# Designing an antibody Fv against subtilisin inhibitor

The target is the subtilisin inhibitor from Streptomyces albogriseolus.

Target sequence (residues written without a prefix): DAPSALYAPSALVLTVGKGVSATTAAPERAVTLTCAPGPSGTHPAAGSACADLAAVGGDLNALTRGEDVMCPMVYDPVLLTVDGVWQGKRVSYERVFSNECEMNAHGSSVFAF

Starting Fv (heavy chain H:, light chain L:, each numbered sequentially): VH: QVQLQQWGAGLLKPSETLSLTCAVYGGSFSFRFWSWIRQPPGKGLEWIGEIFYVGVAFYNPSLKSRVTMSVDTSKNQFSLKVSSVTAADTAVYFCAREDVITRAMDVWGKGTTVTVSS VL: QSVLTQPPSASGTPGQRVSISCSGSSSNIGGTSVWWYQQLPGTAPKLLIFHNNQRPSGVPDRFSGSKSGTSASLAISGLRSEDEADYYCAARDKSLDATVFGTGTKVTVL

The two are predicted to dock like this:
């Protein structure tokens, strides 16, 4: 293989905090996730998170809610952020979920941290 | 405390390549964006671009054709090159750290004065 | 060339309130957070405001920020001689995929 073949790195910081806006949501926790050259980081399920992201081509909006997950009807909003690069392209993502159960149910293993 | 130290050649002739380096002390290099900003004499700030610690850079569209950035993670350093300089590239050049959460430029280098002779 | 417009100057006497506007668009201020930077003469800029209206540790509460629609404002109450500096707003611009700075405002204390 030629040395000029480039890896397109994938490395992300994911945060979650209470609130609905980056100006009001204080982060409660953060994890790191590296998917290229291989899965690593502080994400508790780095391997499956990387696989789930790869299956949707890094499109965080294409991650879907699990059909069998039941969550309480409680409004306790959380703000999820994802920042970094995926396959060499900028990622700058934020989304509000009605509660943490809904966030954990959504996004396969990626948002479950 | 995080500190940024920057250096590079301060006097260039037209058509030469500007090369600046910024070293990061007292803090984490990984999982961060690192920025370069410039300020021509008597004028405002212009964002040149940013580089993520893994070496992927994003540039101001107006400068993109002439600018490259790189990282050296073994030294906690990131660098800027501007090719084919003209007098319009005369400026003070700053490196800066972007905060992980706010993305604000919360730590700045002291600046490097670059003069391109006419 | 700048996508964020500020008045070129503002002035006041000690103790007065000075406000600096920053006018942008839906691709920047309208959809993102606003930062403000203070640049004292001969020095590097310093972060003054983030998230539209929040102050880093060490920034006095006489500095305040606000955002409405596609515009932002920085206010300095109780103006002091050490506030004489250049002030820049900044934001991400989604269409440029870039950080953009305002044109800058020189504050003079009379």
């Amino acid at each position: 293989d030629a040395p000029s073949a480039l890896y397109a790195p994938s490395a992300l910081v994911l945060t979650v905090g209470k609130g609905v806006s980056a100006t009001t949501a204080a982060p409660e926790r953060a994890v790191t996730l590296t998917c290229a050259p291989g899965p690593s980081g502080t994400h508790p399920a780095a391997g499956s998170a990387c696989a789930d992201l790869a299956a949707v081509g890094g499109d965080l909006n294409a991650l879907t809610r699990g059909e069998d997950v039941m969550c309480p009807m409680v409004y306790d909003p959380v703000l999820l952020t994802v920042d970094g690069v995926w396959q060499g392209k900028r990622v700058s993502y934020e989304r509000v979920f009605s509660n943490e159960c809904e966030m954990n149910a959504h996004g396969s293993s990626v948002f479950a941290f | 405390q995080v500190q940024l130290q920057q250096w590079g050649a301060g006097l260039l002739k037209p058509s030469e390549t500007l090369s600046l380096t910024c070293a990061v002390y007292g803090g984490s290099f990984s999982f961060r964006f690192w920025s370069w900003i410039r300020q021509p004499p008597g004028k405002g700030l212009e964002w040149i671009g940013e580089i993520f610690y893994v070496g992927v850079a994003f540039y101001n569209p107006s400068l993109k054709s002439r600018v490259t950035m790189s990282v050296d993670t073994s030294k906690n350093q990131f660098s800027l090159k501007v090719s084919s300089v003209t007098a319009a590239d005369t400026a003070v050049y700053f490196c800066a750290r972007e905060d992980v959460i706010t993305r604000a430029m919360d730590v700045w280098g002291k600046g490097t004065t670059v003069t391109v002779s006419s | 060339q700048s996508v964020l417009t500020q008045p070129p100057s503002a002035s006041g006497t000690p103790g007065q309130r000075v406000s600096i506007s920053c006018s942008g668009s839906s691709s920047n201020i309208g959809g993102t957070s606003v930062w403000w930077y203070q640049q004292l003469p001969g020095t590097a800029p310093k972060l003054l405001i983030f998230h539209n209206n929040q102050r880093p540790s060490g920034v006095p509460d006489r500095f305040s920020g606000s955002k409405s629609g596609t515009s932002a404002s920085l206010a300095i109450s109780g103006l002091r001689s050490e506030d004489e500096a250049d002030y820049y707003c900044a934001a991400r611009d989604k269409s440029l995929d870039a950080t953009v700075f305002g044109t800058g405002t020189k504050v003079t204390v009379l």

The structures and binding outcomes here are all predictions, with no experimental measurements behind them.

## 1. H:E50→F + L:Q54→S

The starting Fv is the first template. Its H:E50 forms a salt bridge with R90, while L:Q54 only grazes T23. Should these replacements be made, predicted recognition of the target will deteriorate sharply, so the template stays.

No reliable binding pose emerges. Losing the charge partner of R90 is the likelier cause, though neither replacement is tested alone.

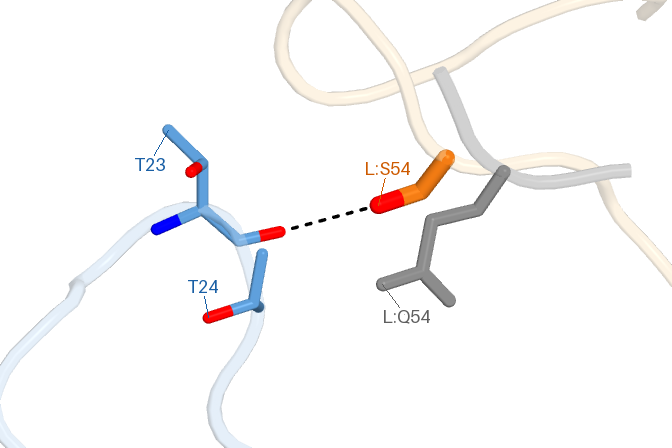
L:Q54→S near T23 and T24, with the old side chain gray, the new one orange and target residues blue. Only one of the repeated predictions is pictured each time, with dashes for its possible hydrogen bonds; the text goes by what most predictions agree on, which may be fewer bonds.

## 2. H:F31→I + H:I101→S

H:F31, in CDR-H1, lies against L12, V13 and T32, and H:I101, in CDR-H3, against P27. The pair greatly weakens predicted binding and is dropped.

Isoleucine at H:31 keeps only V13, and serine leaves P27 for a few glancing contacts. Both smaller side chains probably give up useful nonpolar packing.

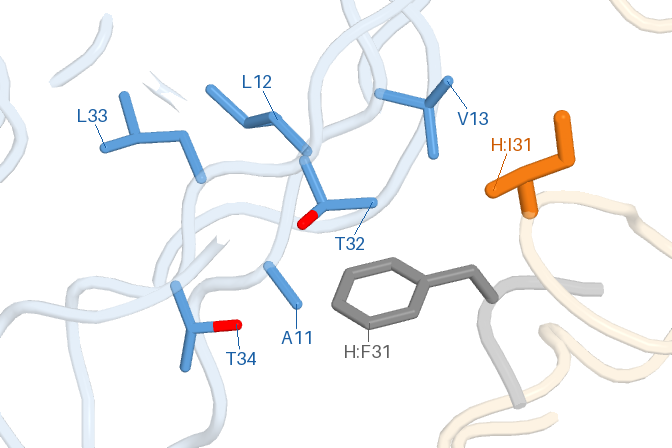
H:F31→I beside target L12, V13 and T32.

## 3. H:F31→W + H:E98→F + L:R92→L

H:F31 covers L12, V13 and T32, H:E98 has no steady partner, and L:R92 sits near the similarly charged R90. Predicted affinity following these replacements turns out higher, and this mutant becomes the template.

Tryptophan adds A11, while H:F98 and L:L92 only brush the target. Elsewhere, L:S33 gains a hydrogen bond to E94. Broader packing and relief of charge repulsion are both plausible, but their shares cannot be separated.

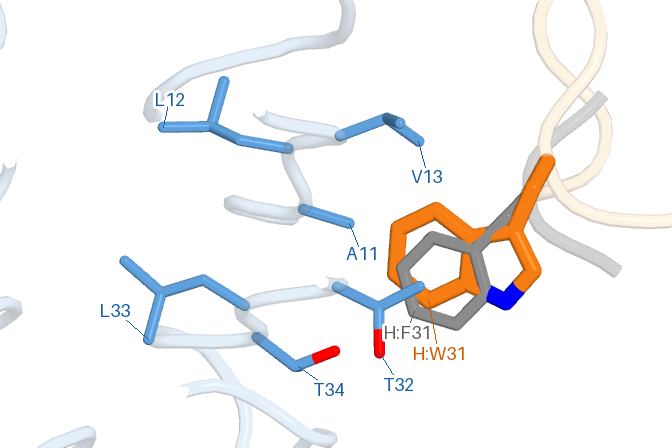
H:F31→W beside target A11, L12, V13 and T32.

## 4. H:R103→H + L:S33→Y

H:R103, in CDR-H3, forms salt bridges with D83 and E94, hydrogen-bonds to S92 and rests on T81. L:S33, in CDR-L1, hydrogen-bonds to E94. If both are replaced, the Fv is expected to bind worse, so the template stands.

The pose shifts. Tyrosine keeps the E94 bond and adds A22 and T23, but histidine manages just a hydrogen bond to D83. Shorter and mostly neutral, it probably cannot stand in for arginine between two acids.

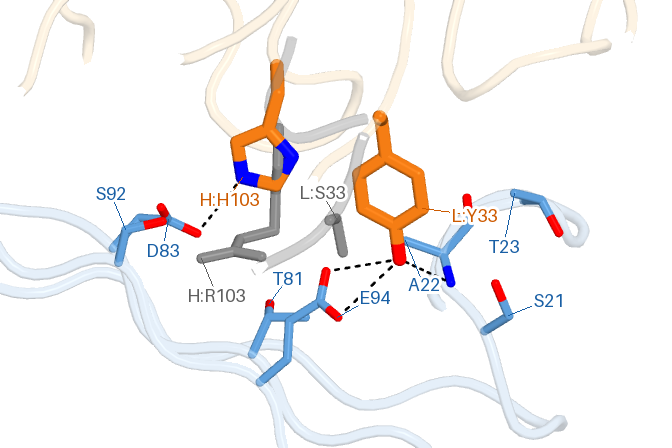
H:R103→H + L:S33→Y among target A22, T23, D83, S92 and E94.

## 5. H:V56→N + H:V100→F + L:F50→R

H:V56 touches P9, V85 and G88, H:V100 touches V13 and D83, and the framework residue L:F50 touches A22. With the template as the baseline, this mutant keeps computed affinity about level and is not adopted.

Asparagine loses G88, phenylalanine adds G84, and arginine trades A22 for a hydrogen bond to T24. Gains and losses may cancel.

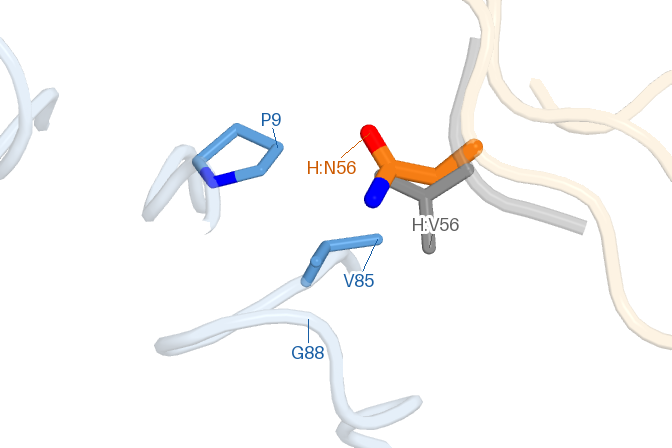
H:V56→N beside target P9, V85 and G88.

## 6. H:W31→F + L:Q54→K

H:W31 spans A11, L12, V13 and T32, and L:Q54, in CDR-L2, hydrogen-bonds to S21. Should both be replaced, modelled recognition will deteriorate slightly, leaving the template in place.

Phenylalanine loses A11, lysine bonds to the backbone of V20 and S21, and the bond between L:S33 and E94 disappears. The new contacts apparently fall just short of covering the losses.

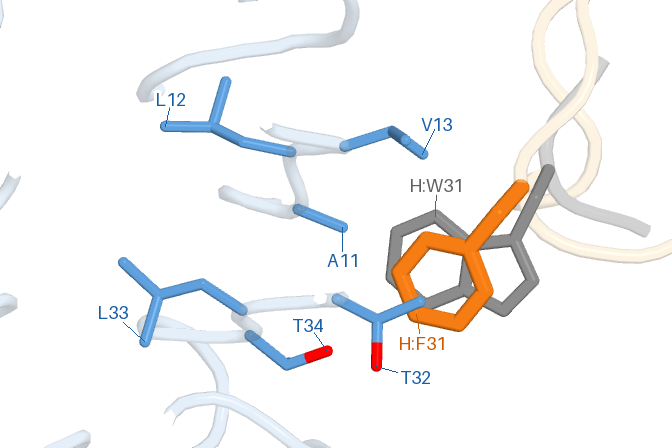
H:W31→F near target A11, L12, V13 and T32.

## 7. H:F58→K + H:R103→T + L:F50→L

H:F58, in CDR-H2, lies across V85, G88, K89 and R90. H:R103 pairs with D83 and E94, and L:F50 meets A22. The combination severely weakens predicted binding and is discarded.

The complex cannot be placed with confidence, so the explanation is chemical inference: lysine brings positive charge toward K89 and R90, while threonine cannot form arginine's salt bridges.

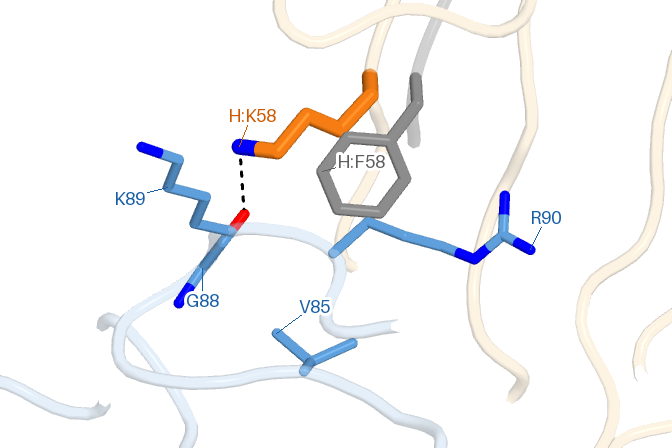
H:F58→K beside target V85, G88, K89 and R90.

## 8. H:W31→F + H:I101→V

H:W31 covers A11, L12, V13 and T32, and H:I101 rests on P27. Computed affinity after these replacements turns out essentially unchanged, and the template is retained.

Valine still reaches P27, and phenylalanine this time keeps A11 but loses L12. Together with mutant 6, this suggests that any advantage of tryptophan over phenylalanine is modest.

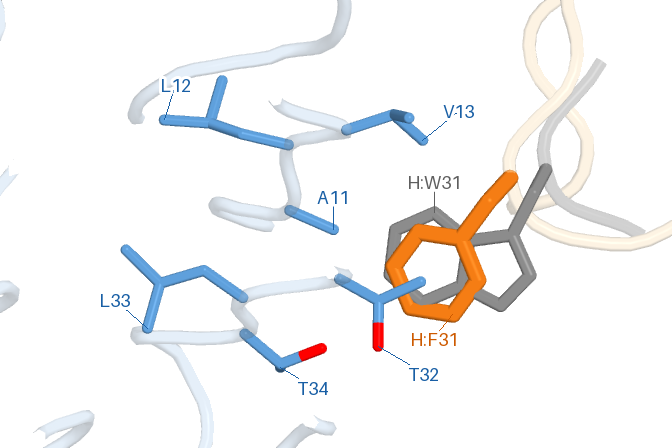
H:W31→F against target A11, L12, V13 and T32.

## 9. H:F52→V + L:Q54→D

H:F52, in CDR-H2, sits on A11, G84 and V85, while L:Q54 bonds to S21. If these replacements are made, the Fv is predicted to bind far worse, so neither is kept.

Valine retains only V85, and H:W31 slips off A11 and L12. Aspartate finds hydrogen bonds to T23. The missing ring may have supported the neighboring packing, although the added charge could also contribute.

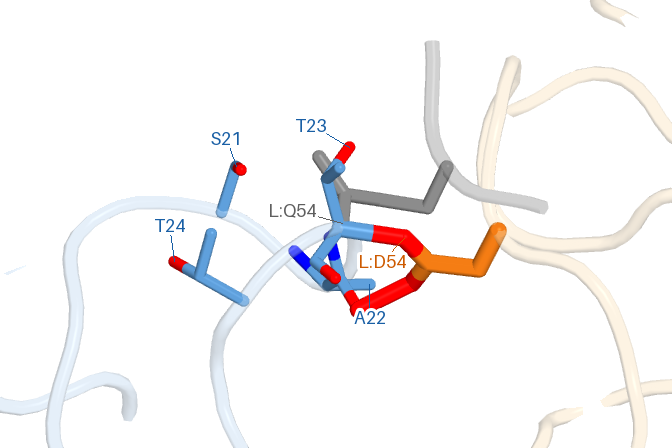
L:Q54→D near target S21, A22, T23 and T24.

## 10. H:I101→V + H:A104→G

Both positions lie in CDR-H3, where H:I101 touches P27 and H:A104 has no lasting target contact. The predicted effect of this pair is favorable for binding, making it the new template.

Valine holds P27, glycine makes no steady contact, and packing against D83 passes from H:V100 to H:F98. These contacts do not explain the gain. Glycine might let the loop settle differently.

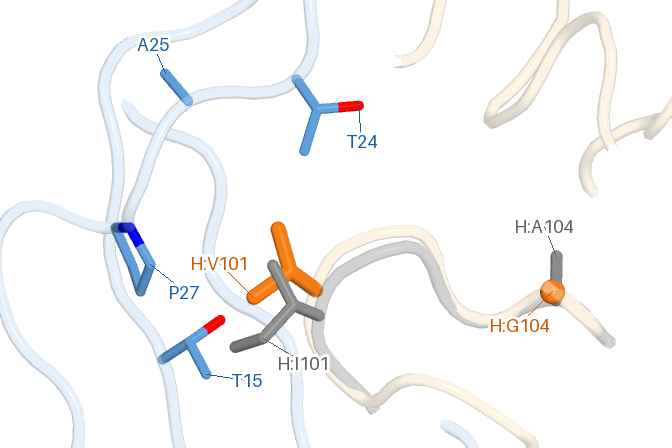
H:I101→V + H:A104→G with target T15, T24, A25 and P27.

## 11. H:F58→W + L:Q54→Y

H:F58 covers V85, G88, K89 and R90, while L:Q54 now only skims S21 and L79. Relative to the template, the pair lowers predicted affinity and is set aside.

Tyrosine lies against V20 and S21. Tryptophan misses G88, as does H:V56, and H:V54 loses P9. The bulkier ring may disturb the fit of CDR-H2, but its effect is not isolated.

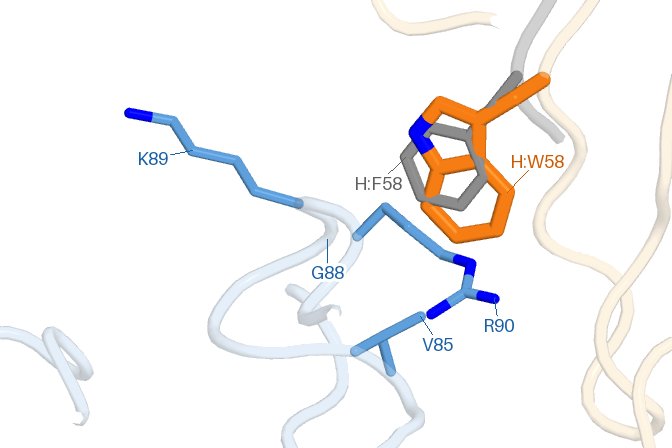
H:F58→W against target V85, G88, K89 and R90.

## 12. H:V56→S + H:V100→K

H:V56 contacts P9, V85 and G88, and H:V100 contacts V13. Should both valines be replaced, recognition is expected to deteriorate, so the template keeps them.

Serine holds only V85, and lysine merely grazes V13 and its surroundings. Polar or charged groups probably suit these largely nonpolar spots less well, although mutant 5 tolerates asparagine at H:56 alongside other changes.

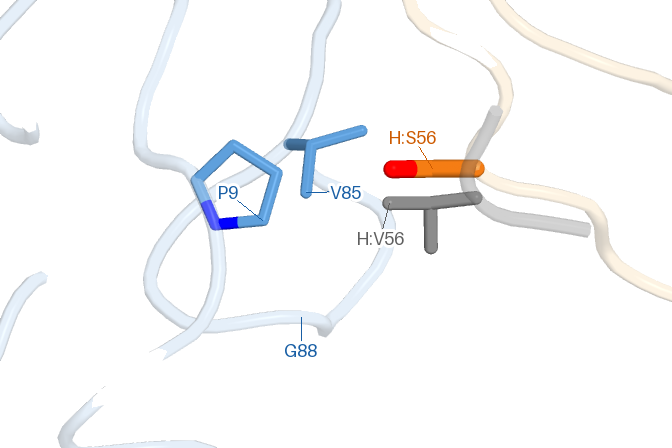
H:V56→S near target P9, V85 and G88.

## 13. H:W31→L + L:H51→R

H:W31 lies over A11, L12, V13 and T32, and L:H51, in CDR-L2, lightly touches L79 and E94. This mutant greatly weakens modelled binding and is not carried forward.

Arginine gains a salt bridge with E94. Leucine picks up Y7 but loses A11 and L12, while H:V54 and H:V56 both leave P9. The new ion pair apparently cannot offset the disrupted heavy-chain packing.

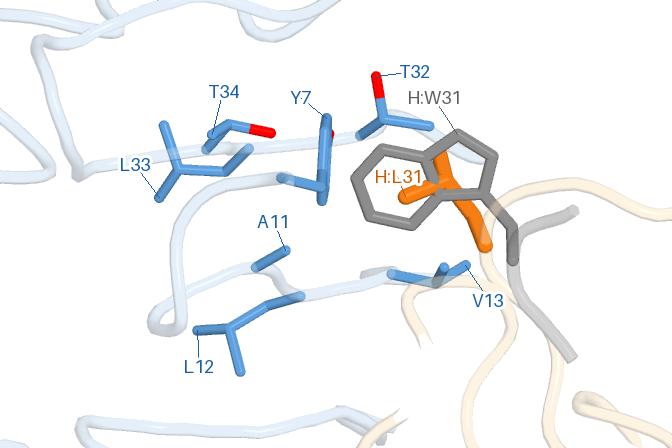
H:W31→L among target Y7, A11, L12, V13 and T32.

## 14. H:F98→K + L:S33→Y

H:F98 rests against D83, and L:S33 hydrogen-bonds to E94. Predicted affinity following this pair turns out about the same, and the template remains.

In a shifted pose, lysine sits near the positive R90. Tyrosine bonds to E94 and the A22 backbone and also touches T23. Its extra contacts may balance the charge repulsion.

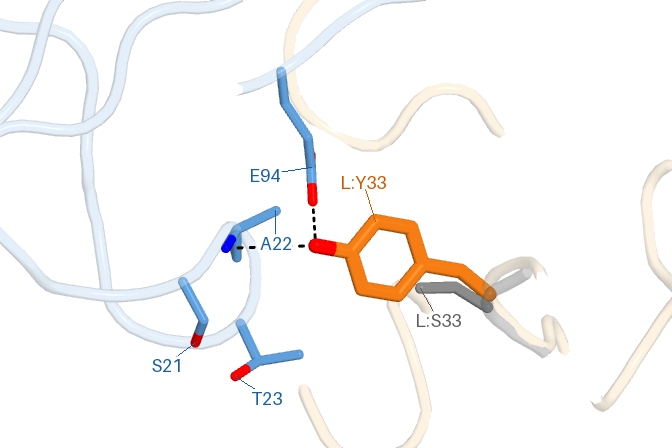
L:S33→Y near target A22, T23 and E94, with the old binder laid onto the new pose.

## 15. H:W31→L + H:V100→T

H:W31 contacts A11, L12, V13 and T32, sharing V13 with H:V100. If these replacements are made, the Fv is predicted to bind worse, so both are dropped.

Threonine preserves the V13 contact, but leucine keeps only T32. As in mutants 2 and 13, an aliphatic residue at H:31 seems a poor substitute for a broad ring.

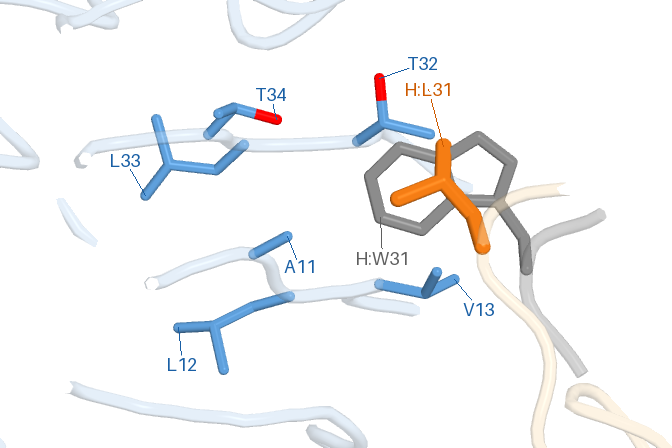
H:W31→L beside target A11, L12, V13 and T32.

## 16. H:M105→F + L:S33→F

H:M105, in CDR-H3, has no stable target contact, and L:S33 bonds to E94. The computed effect is slightly favorable for binding, and this mutant becomes the template.

L:F33 exchanges the hydrogen bond for packing against L79 and E94, which may account for the small gain. H:F105 makes no steady contact either, so any contribution is probably indirect.

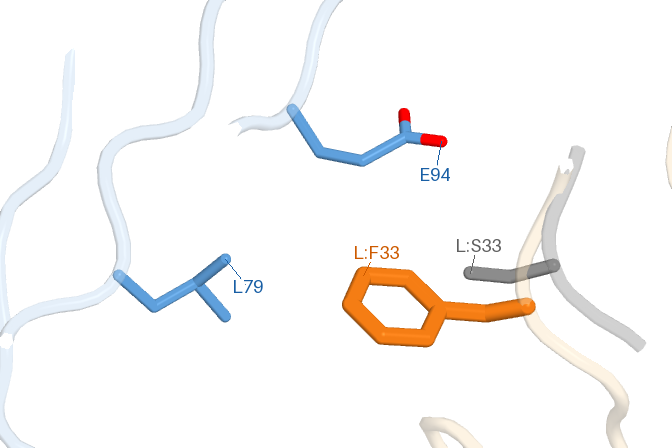
L:S33→F beside target L79 and E94.

## The resulting design

Mutant 16 is the best overall, with a confidently modelled interface and far better predicted binding than the start. It carries H:F31→W + H:E98→F + H:I101→V + H:A104→G + H:M105→F + L:S33→F + L:R92→L.

Final Fv: VH: QVQLQQWGAGLLKPSETLSLTCAVYGGSFSWRFWSWIRQPPGKGLEWIGEIFYVGVAFYNPSLKSRVTMSVDTSKNQFSLKVSSVTAADTAVYFCARFDVVTRGFDVWGKGTTVTVSS VL: QSVLTQPPSASGTPGQRVSISCSGSSSNIGGTFVWWYQQLPGTAPKLLIFHNNQRPSGVPDRFSGSKSGTSASLAISGLRSEDEADYYCAALDKSLDATVFGTGTKVTVL

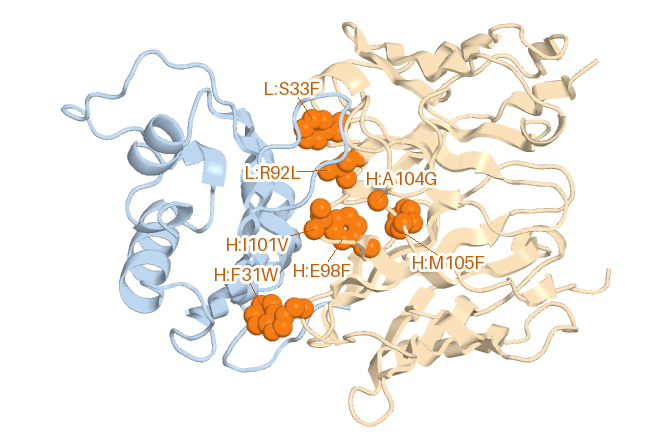
The final complex, with the target pale blue, the binder pale orange and side chains that differ from the start as orange spheres.

## What this target wants

The predictions favor a heavy-chain interface built on aromatic packing: tryptophan or phenylalanine at H:31 over A11, L12, V13 and T32, and phenylalanine at H:52 and H:58 around V85. Valines at H:56, H:100 and H:101 suit P9, V13 and P27, respectively.

They also favor matched charges, with H:E50 facing R90, H:R103 bridging D83 and E94, and a neutral residue at L:92. An aromatic at L:33 and glycine at H:104 may add to the fit.

The models argue against aliphatic residues at H:31, shrinking H:52, lysine or tryptophan at H:58, removing the salt bridges, and placing positive charge near R90. Since every mutant combines replacements, each single-position preference remains an inference.